Designing a minibinder against Paenibacillus acetyl-CoA acetyltransferase

The starting design is a 90-residue minibinder that lays its first and fourth helices across the strands of its target, acetyl-CoA acetyltransferase from Paenibacillus.

Target sequence, possibly a single domain: MAGMEKPAPVIYEAEAQHTAMVMEVRDRIMNMCGGHMHKYVCVQTIDGHVFEGKLMHIDHCILYLQCTMRDPRAFMNPYNAVLPLVLYELLVITLL

Starting binder: PIHYVKRSIFKLIYRFQIGEISFEEMEERMEPYLRYIERLGVPEVNELLKRVDELAKEVDKYQDSDPEKMFQAIDELTFVLAEVFHILEQ

This is the structural model for those sequences.
């Protein structure tokens, strides 16, 4: 039978326990933050950023943080932008 | 599937807001995800996608001239997209 395709080679795959831990952390963040809606928090992300702002909403994937942003397009204008943060990229959330 | 699309879209918005990518790059990379959503054929979602398009045009219009209006548009864009995924995840 011509036309059978080979599976694409896997060059990296996370260990199952790493995947489970990521999902557990996601669920824990959602549960711990559920009682703190609209409170001010400080959030540290895996990419090295630190954001402070009001916790506007959280779902199973995204934390929505209203914080002050500099306009990266060369404007120096403080503004309370809502920043969507992927949950499993969050390292620390501190209640302020 | 839909959770991957959701995370990808919001990551693009995040990267634009922190200055890692331009608005044009965000739009180009977001377009296939928005097309995927549109092709799911959910009428209420597709009405919201029209609003997403309107808001993206406002971000573009104001990004070099009125940062307050630009950020107001991107905030609304973010929450319209959150509503899209809320509907799809039901």
């Amino acid at each position: 039978m011509a036309g059978m395709e080979k599976p694409a080679p896997v060059i990296y795959e996370a260990e199952a326990q790493h995947t489970a831990m990521v999902m557990e952390v996601r669920d824990r963040i959602m549960n711990m933050c559920g009682g703190h809606m609209h409170k001010y928090v400080c959030v540290q992300t895996i990419d090295g950023h630190v954001f402070e702002g009001k916790l506007m909403h959280i779902d199973h994937c995204i934390l929505y943080l209203q914080c002050t942003m500099r306009d990266p397009r060369a404007f120096m204008n403080p503004y309370n932008a809502v920043l969507p943060l992927v949950l499993y990229e969050l390292l620390v959330i501190t209640l302020l | 599937p839909i959770h991957y699309v959701k995370r990808s879209i919001f990551k693009l918005i995040y990267r634009f807001q922190i200055g890692e990518i331009s608005f044009e790059e965000m739009e180009e990379r977001m377009e296939p995800y928005l097309r995927y959503i549109e092709r799911l054929g959910v009428p209420e979602v597709n009405e919201l996608l029209k609003r997403v398009d309107e808001l993206a045009k406002e971000v573009d219009k104001y990004q070099d001239s009125d940062p307050e209006k630009m950020f107001q548009a991107i905030d609304e864009l973010t929450f319209v997209l959150a509503e899209v995924f809320h509907i799809l995840e039901q």

On the binder's first helix, Phe10 and Tyr14 cover a hydrophobic patch that includes the target's Phe51, Ile62 and Pro84, while Lys6 and Lys11 form salt bridges nearby. The fourth helix runs along target Tyr79, Ala81, Val82 and Tyr64. All structures and binding effects here are model predictions, and experiments might show otherwise. Each design is made from, and compared with, the template, meaning the best design so far.

1. What does K6I+F16I+D75S do to affinity? Binder Lys6 pairs with target Asp59, Phe16 has no steady contact, and Asp75 touches target Ala81 and hydrogen-bonds to the Val82 backbone. It sharply reduces predicted affinity. Serine keeps the hydrogen bond but leaves Ala81, isoleucine trades the salt bridge for contact with target His60, and binder Arg7 loses its packing. Losses on both helices may add up.

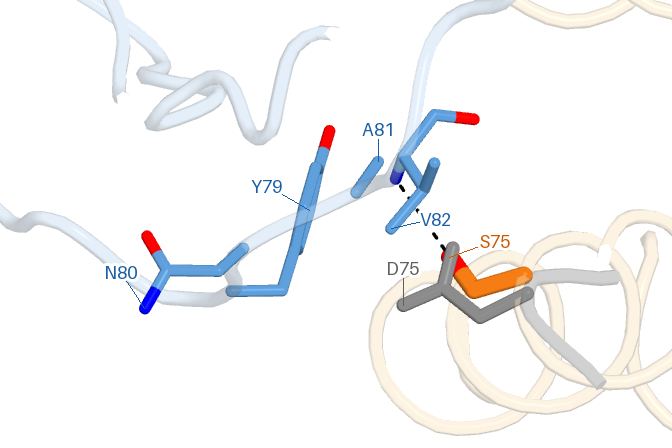
D75S near target Ala81 and Val82, with the old side chain gray, the new one orange and target residues blue. Each close-up shows one of several predicted models, with close polar atoms joined by dashes; the text goes by what most predictions agree on, which may be fewer bonds.

2. Were the binder to carry H3P+D64N+F71W, how would it fare? Its His3 grazes target Cys61, its loop residue Asp64 has no steady partner, and its Phe71 rests on target Tyr79 and Ala81. It is predicted to match the template, which stays. Proline still only grazes Cys61 and tryptophan touches just Tyr79, so the larger ring apparently adds nothing.

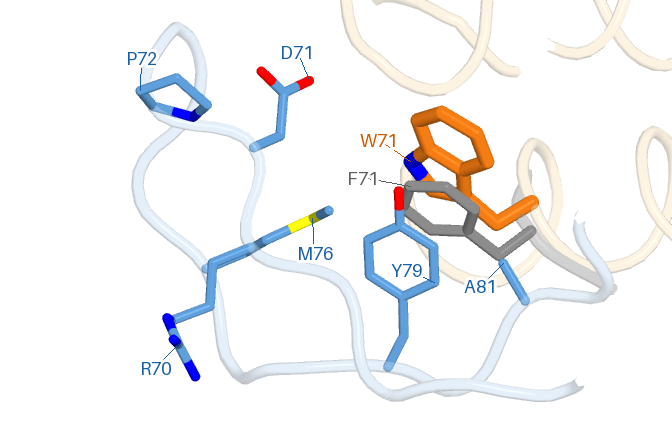
F71W beside target Tyr79 and Ala81.

3. Which way does affinity move with F10L+K11R? Binder Phe10 lies against target Ile62, Tyr64 and Pro84, and Lys11 pairs with target Glu89. Computed affinity stays about level, and neither mutation is kept. Leucine gives up Tyr64 but holds the rest, and arginine preserves the salt bridge. Conserving hydrophobicity at one site and charge at the other seems sufficient.

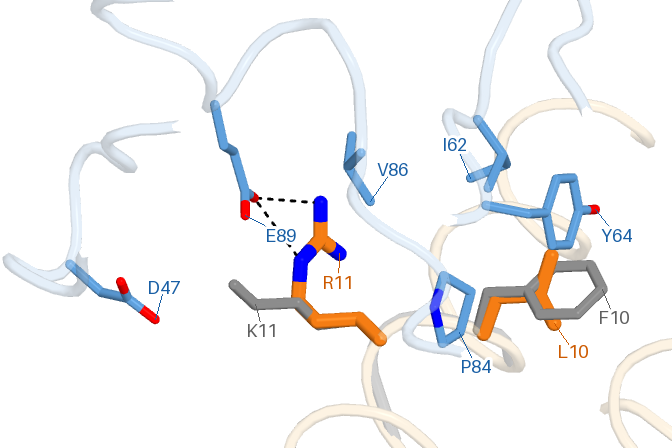
F10L+K11R with target Ile62, Tyr64, Pro84 and Glu89.

4. What happens to binding with K6L+E68R, which replaces the binder's partners for target Asp59 and Tyr79? Predicted binding falls steeply. The model cannot place this binder reliably, so there are no new contacts to explain the loss or to separate the two mutations.

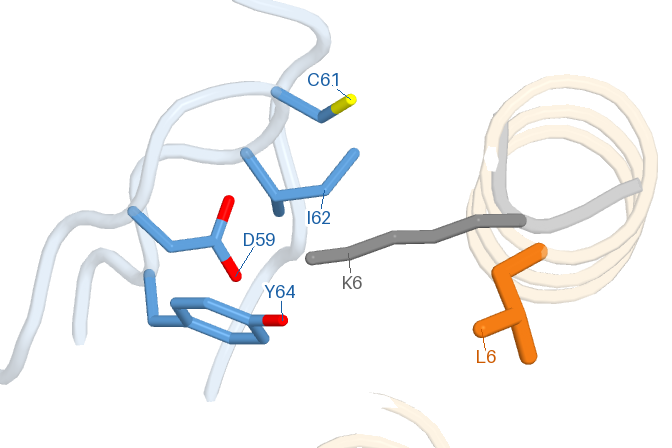
K6L, laid onto the template's pose, near target Asp59 and Cys61.

5. How would R7M+D64F+E68L compare with the template? Binder Arg7 touches target Cys61 and hydrogen-bonds to Tyr88, while binder Asp64 has no partner and Glu68 leans on target Tyr79. The prediction is a draw, so the template stands. Methionine lies against target Cys61, Val86 and Tyr88, leucine keeps Tyr79, and phenylalanine finds no steady contact. Nonpolar packing may compensate for the missing hydrogen bond.

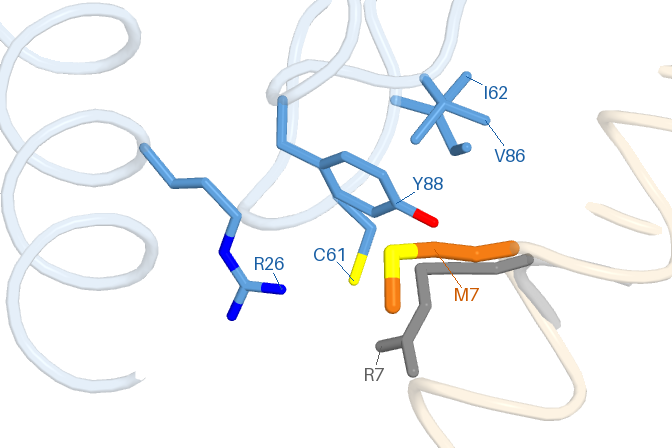
R7M among target Cys61, Val86 and Tyr88.

6. Does affinity go up or down with I18F+E68P, where the old side chains touch target Phe51 and Tyr79, respectively? Modelled affinity goes far down, and no dependable pose emerges. A bulky ring might crowd the interface, or proline might disturb the fourth helix, but both are guesses.

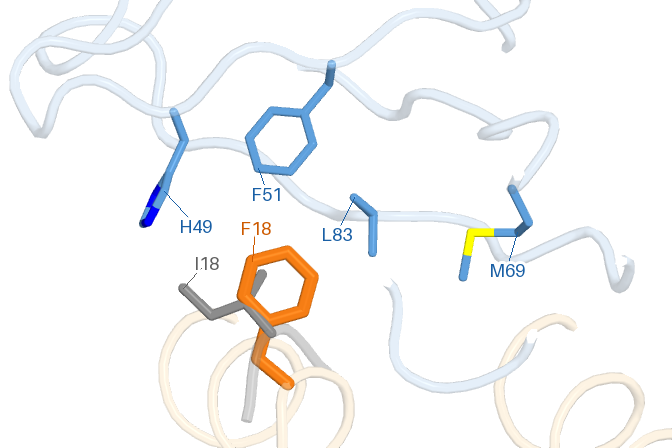
I18F near target His49, Phe51 and Leu83.

7. What does Q17N+A82V do? Binder Gln17 hydrogen-bonds to the backbone of target Val82 and touches Leu83, and binder Ala82 sits on target Tyr64. It leaves expected affinity about where it was and is not adopted. Both replacements keep those contacts, but the binder shifts, gaining packing on target Ile62 and Leu83 while losing the hydrogen bond to target Asp47. The changes plausibly cancel.

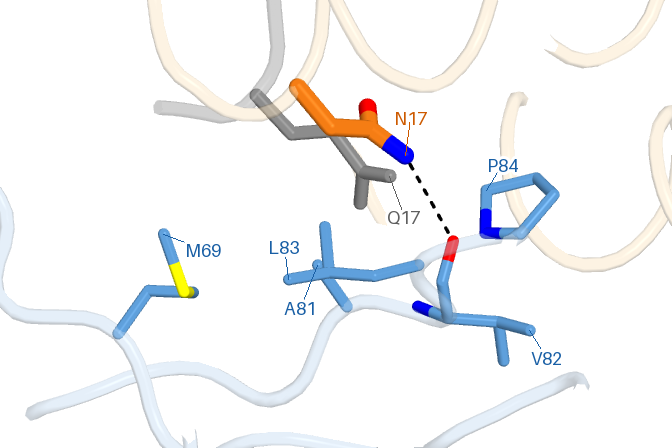
Q17N beside target Val82 and Leu83.

8. Suppose the binder carries K6H+F16S, changing the lysine paired with target Asp59 and a phenylalanine outside the interface: how does it fare? It is modelled on par with the template, which remains. Histidine keeps contact with target Cys61 without the salt bridge, and serine has no partner. The bridge therefore looks dispensable here, perhaps helped by new contacts elsewhere with target Val86 and His49.

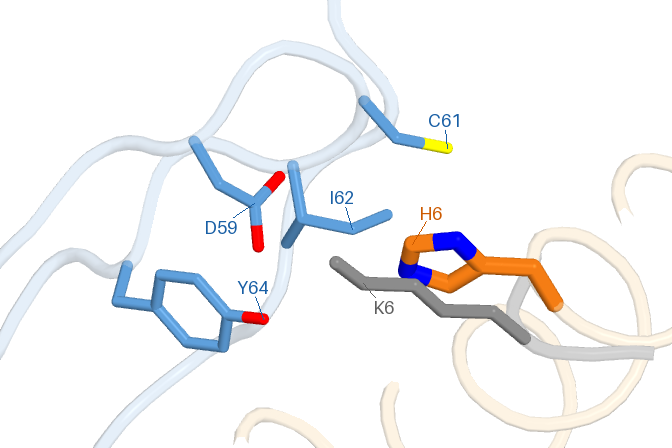
K6H near target Asp59 and Cys61.

9. In which direction does K6E+I18V+D75N take affinity? The old residues meet target Asp59, Phe51 and the Ala81–Val82 stretch, respectively. The predicted direction is downward. Glutamate puts a negative charge near Asp59, and the shorter valine loses Phe51. Asparagine adds a hydrogen bond to the backbone of target Asn80, but repulsion and lost packing probably outweigh it.

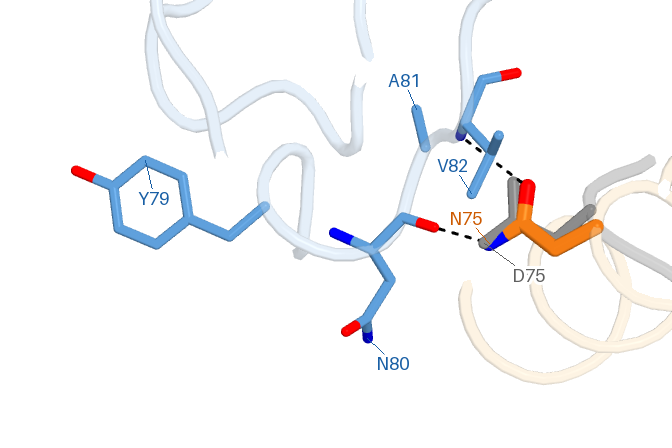
D75N alongside target Asn80, Ala81 and Val82.

10. What is the effect of K6R+I18R, which puts arginines at the binder sites facing target Asp59 and Phe51? Computed affinity drops heavily, and the binder has no trustworthy placement. Since position 6 keeps its charge, suspicion falls on bringing a charge to the hydrophobic contact at 18, though neither mutation is tested alone.

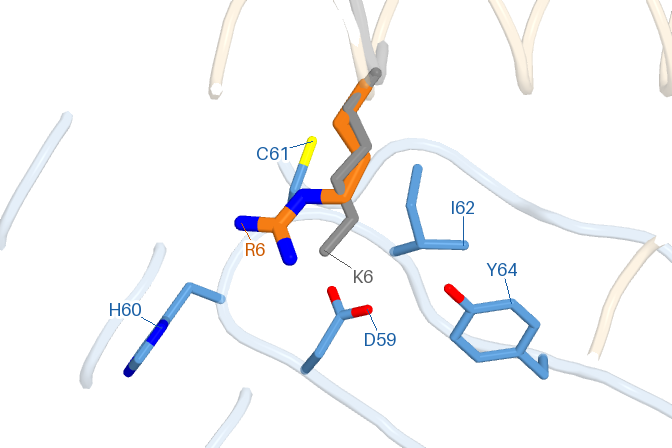
K6R near target Asp59, His60 and Cys61.

11. How would the binder do with Q63E+F79W? Its Gln63, on the third helix, has no steady contact, and its Phe79 rests on target Tyr64 and Val82. It is predicted to do better, and this design becomes the template. Tryptophan keeps both partners and reaches target Met56 and His57, while glutamate stays out of the interface. The broader ring is the likelier cause, although the mutations come together.

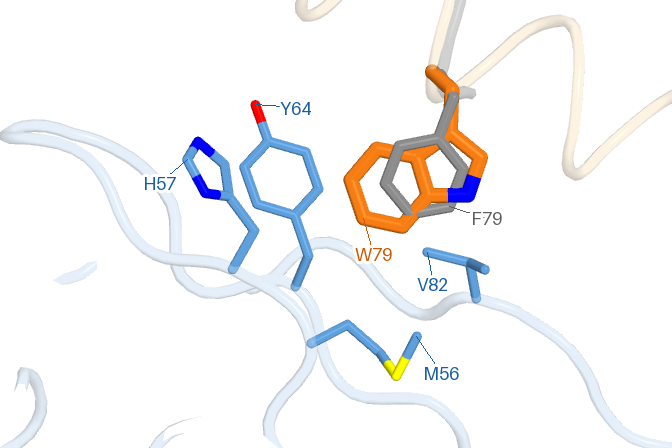
F79W with target Met56, His57, Tyr64 and Val82.

12. Where does affinity head with I13V+Y14H+F71W? Binder Ile13 touches target Pro84, and Phe71 touches target Tyr79. Binder Tyr14 covers target Phe51, Leu83 and Leu85 and hydrogen-bonds to Asp47. Modelled affinity heads down. The packing partners survive, tryptophan adds target Ala81, and histidine bonds to the Pro84 backbone in place of Asp47. The contacts do not settle why, but a smaller, more polar ring may suit this greasy patch poorly.

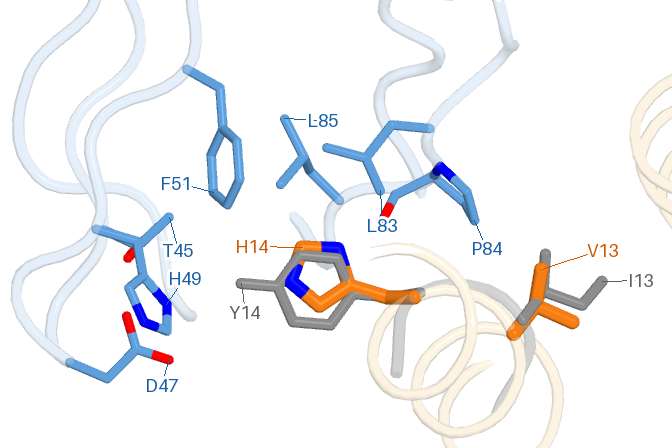
I13V+Y14H against target Asp47, Phe51, Leu83 and Pro84.

13. What does Y14F+Q17M do to affinity, given that the old side chains hydrogen-bond to target Asp47 and the target's Val82 backbone? It leaves predicted affinity much the same, and the template is unchanged. Both bonds vanish, but phenylalanine keeps the ring's packing, methionine touches target Met69 and Leu83, and binder Lys11 gains a salt bridge to Asp47. Hydrophobic coverage seems to matter more at position 14 than the hydroxyl.

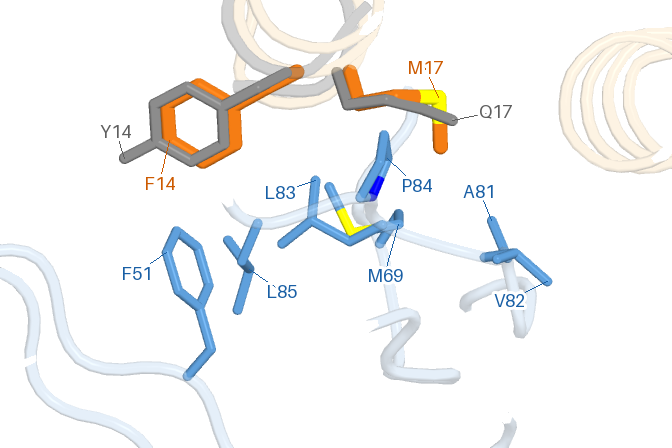
Y14F+Q17M with target Phe51, Met69, Leu83 and Leu85.

14. Were the binder given K11H+A82E, how would it compare? Its Lys11 touches target Val86 and pairs with Glu89, and its Ala82 sits on target Tyr64. It is predicted to be far worse, with no reliable pose to inspect. Histidine, mostly neutral, may forfeit the salt bridge, and glutamate may be costly to bury against the tyrosine.

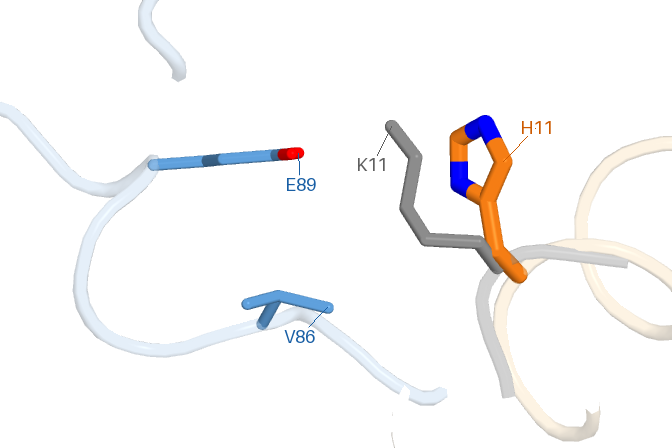
K11H, laid onto the template's pose, near target Val86 and Glu89.

15. Which way does H3E+D75T+T78V move affinity? Binder His3 has no steady contact, Asp75 meets target Ala81 and Val82, and Thr78 touches target Tyr64. Computed affinity moves upward, and all three mutations enter the template. Glutamate pairs with target Arg26 and touches Cys61, threonine keeps the Val82 backbone bond, and valine adds target Pro84. The new salt bridge, the removal of charge beside the strand and the extra packing could each contribute.

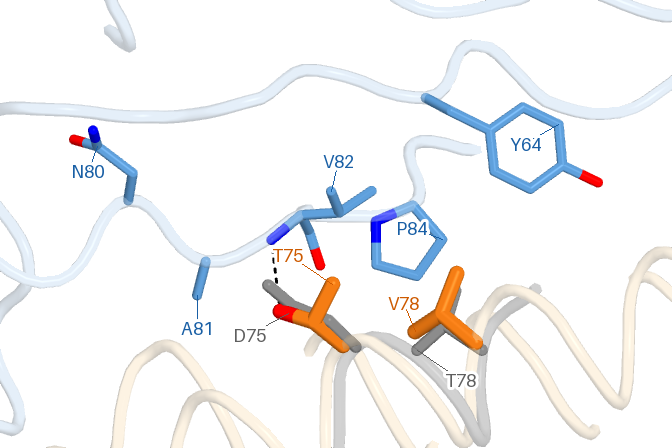
D75T+T78V beside target Tyr64, Val82 and Pro84.

16. What becomes of binding with P67A+F71Y+V78T? Binder Pro67 touches target Tyr79, Phe71 spans target Asn77, Tyr79 and Ala81, and binder Val78 meets target Tyr64 and Pro84. Expected binding hardly changes, so the template holds. Alanine loses its contact, tyrosine keeps only Ala81, and threonine retains both partners. This suggests that the Tyr79 edge is forgiving and that valine was not the main source of the preceding gain.

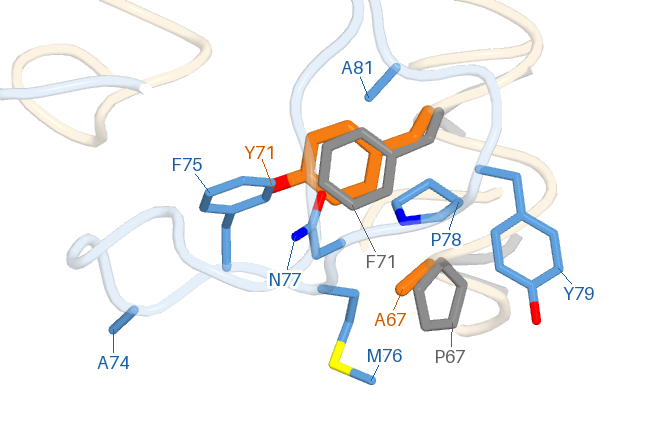
P67A+F71Y near target Asn77, Tyr79 and Ala81.

17. How would a binder with R7P+Q17M fare? Its Arg7 touches target Cys61, Val86 and Tyr88, hydrogen-bonding to the last, and lies near target Arg26. Its Gln17 bonds to the target's Val82 backbone. It is predicted to beat the template and takes its place. Both hydrogen bonds go, but proline keeps the packing without the like-charge encounter, and methionine rests on target Leu83. Relief of repulsion may help, and proline is often tolerated early in a helix. Yet R7M and Q17M each appeared in level designs, so the gain may depend on proline's shape or on the combination.

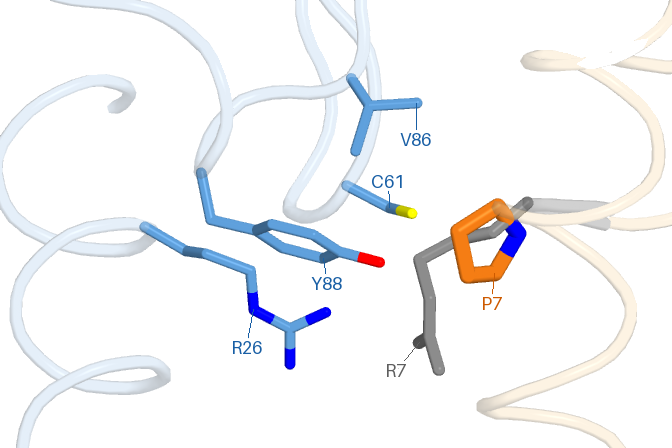
R7P among target Arg26, Cys61, Val86 and Tyr88.

18. Does affinity rise or fall with P67D+A82K, where the old residues touch target Tyr79 and Tyr64, respectively? Predicted affinity stays roughly put, and neither mutation is kept. Aspartate has no steady contact, while lysine lies along Tyr64 and reaches target His57. Its flexible hydrocarbon stem may make up for the packing lost at position 67.

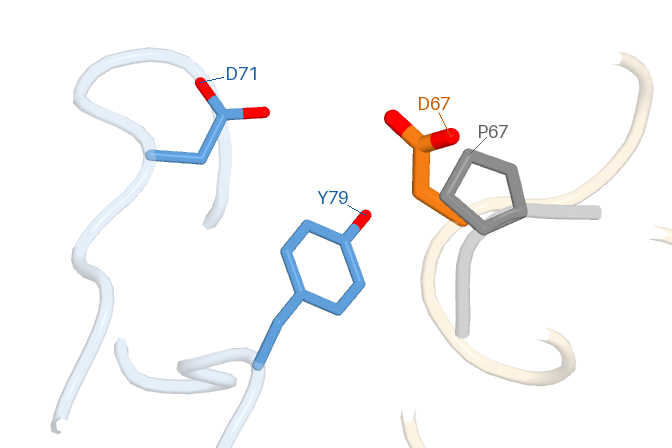
P67D near target Asp71 and Tyr79.

The best design overall is design 17, which carries H3E+R7P+Q17M+Q63E+D75T+T78V+F79W. It is predicted to bind far better than the start, and its interface is modelled with confidence.

Final binder: PIEYVKPSIFKLIYRFMIGEISFEEMEERMEPYLRYIERLGVPEVNELLKRVDELAKEVDKYEDSDPEKMFQAITELVWVLAEVFHILEQ

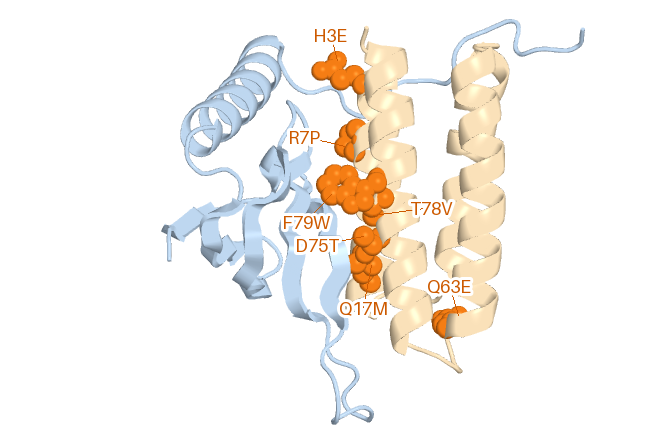
The final complex, with the target pale blue, the binder pale orange and side chains that differ from the start as orange spheres.

What, then, does this target want? The predictions favor broad hydrophobic coverage from two helices. On the binder's first helix, that means phenylalanine or leucine at 10, tyrosine or phenylalanine at 14, and isoleucine at 18 against target Phe51. Proline at 7 with methionine at 17 is favored as a pair. Lysine or arginine at 11 serves target Glu89, and lysine at 6 serves target Asp59, though histidine is tolerated there.

On the fourth helix, the predictions favor tryptophan at 79 reaching target Met56 and His57, threonine at 75 bonding to the target's Val82 backbone, and valine or threonine at 78. Position 71 accepts several aromatic rings. Glutamate at binder position 3 belongs to a favored combination, but its salt bridge is not among the final design's contacts.

The predictions argue against replacing binder Ile18, against aliphatic or acidic residues at 6, against histidine at 11 or 14, and against glutamate at 82, where alanine, valine and lysine are tolerated. Each of these warnings comes from mutations made in combination, so none is pinned on a single residue.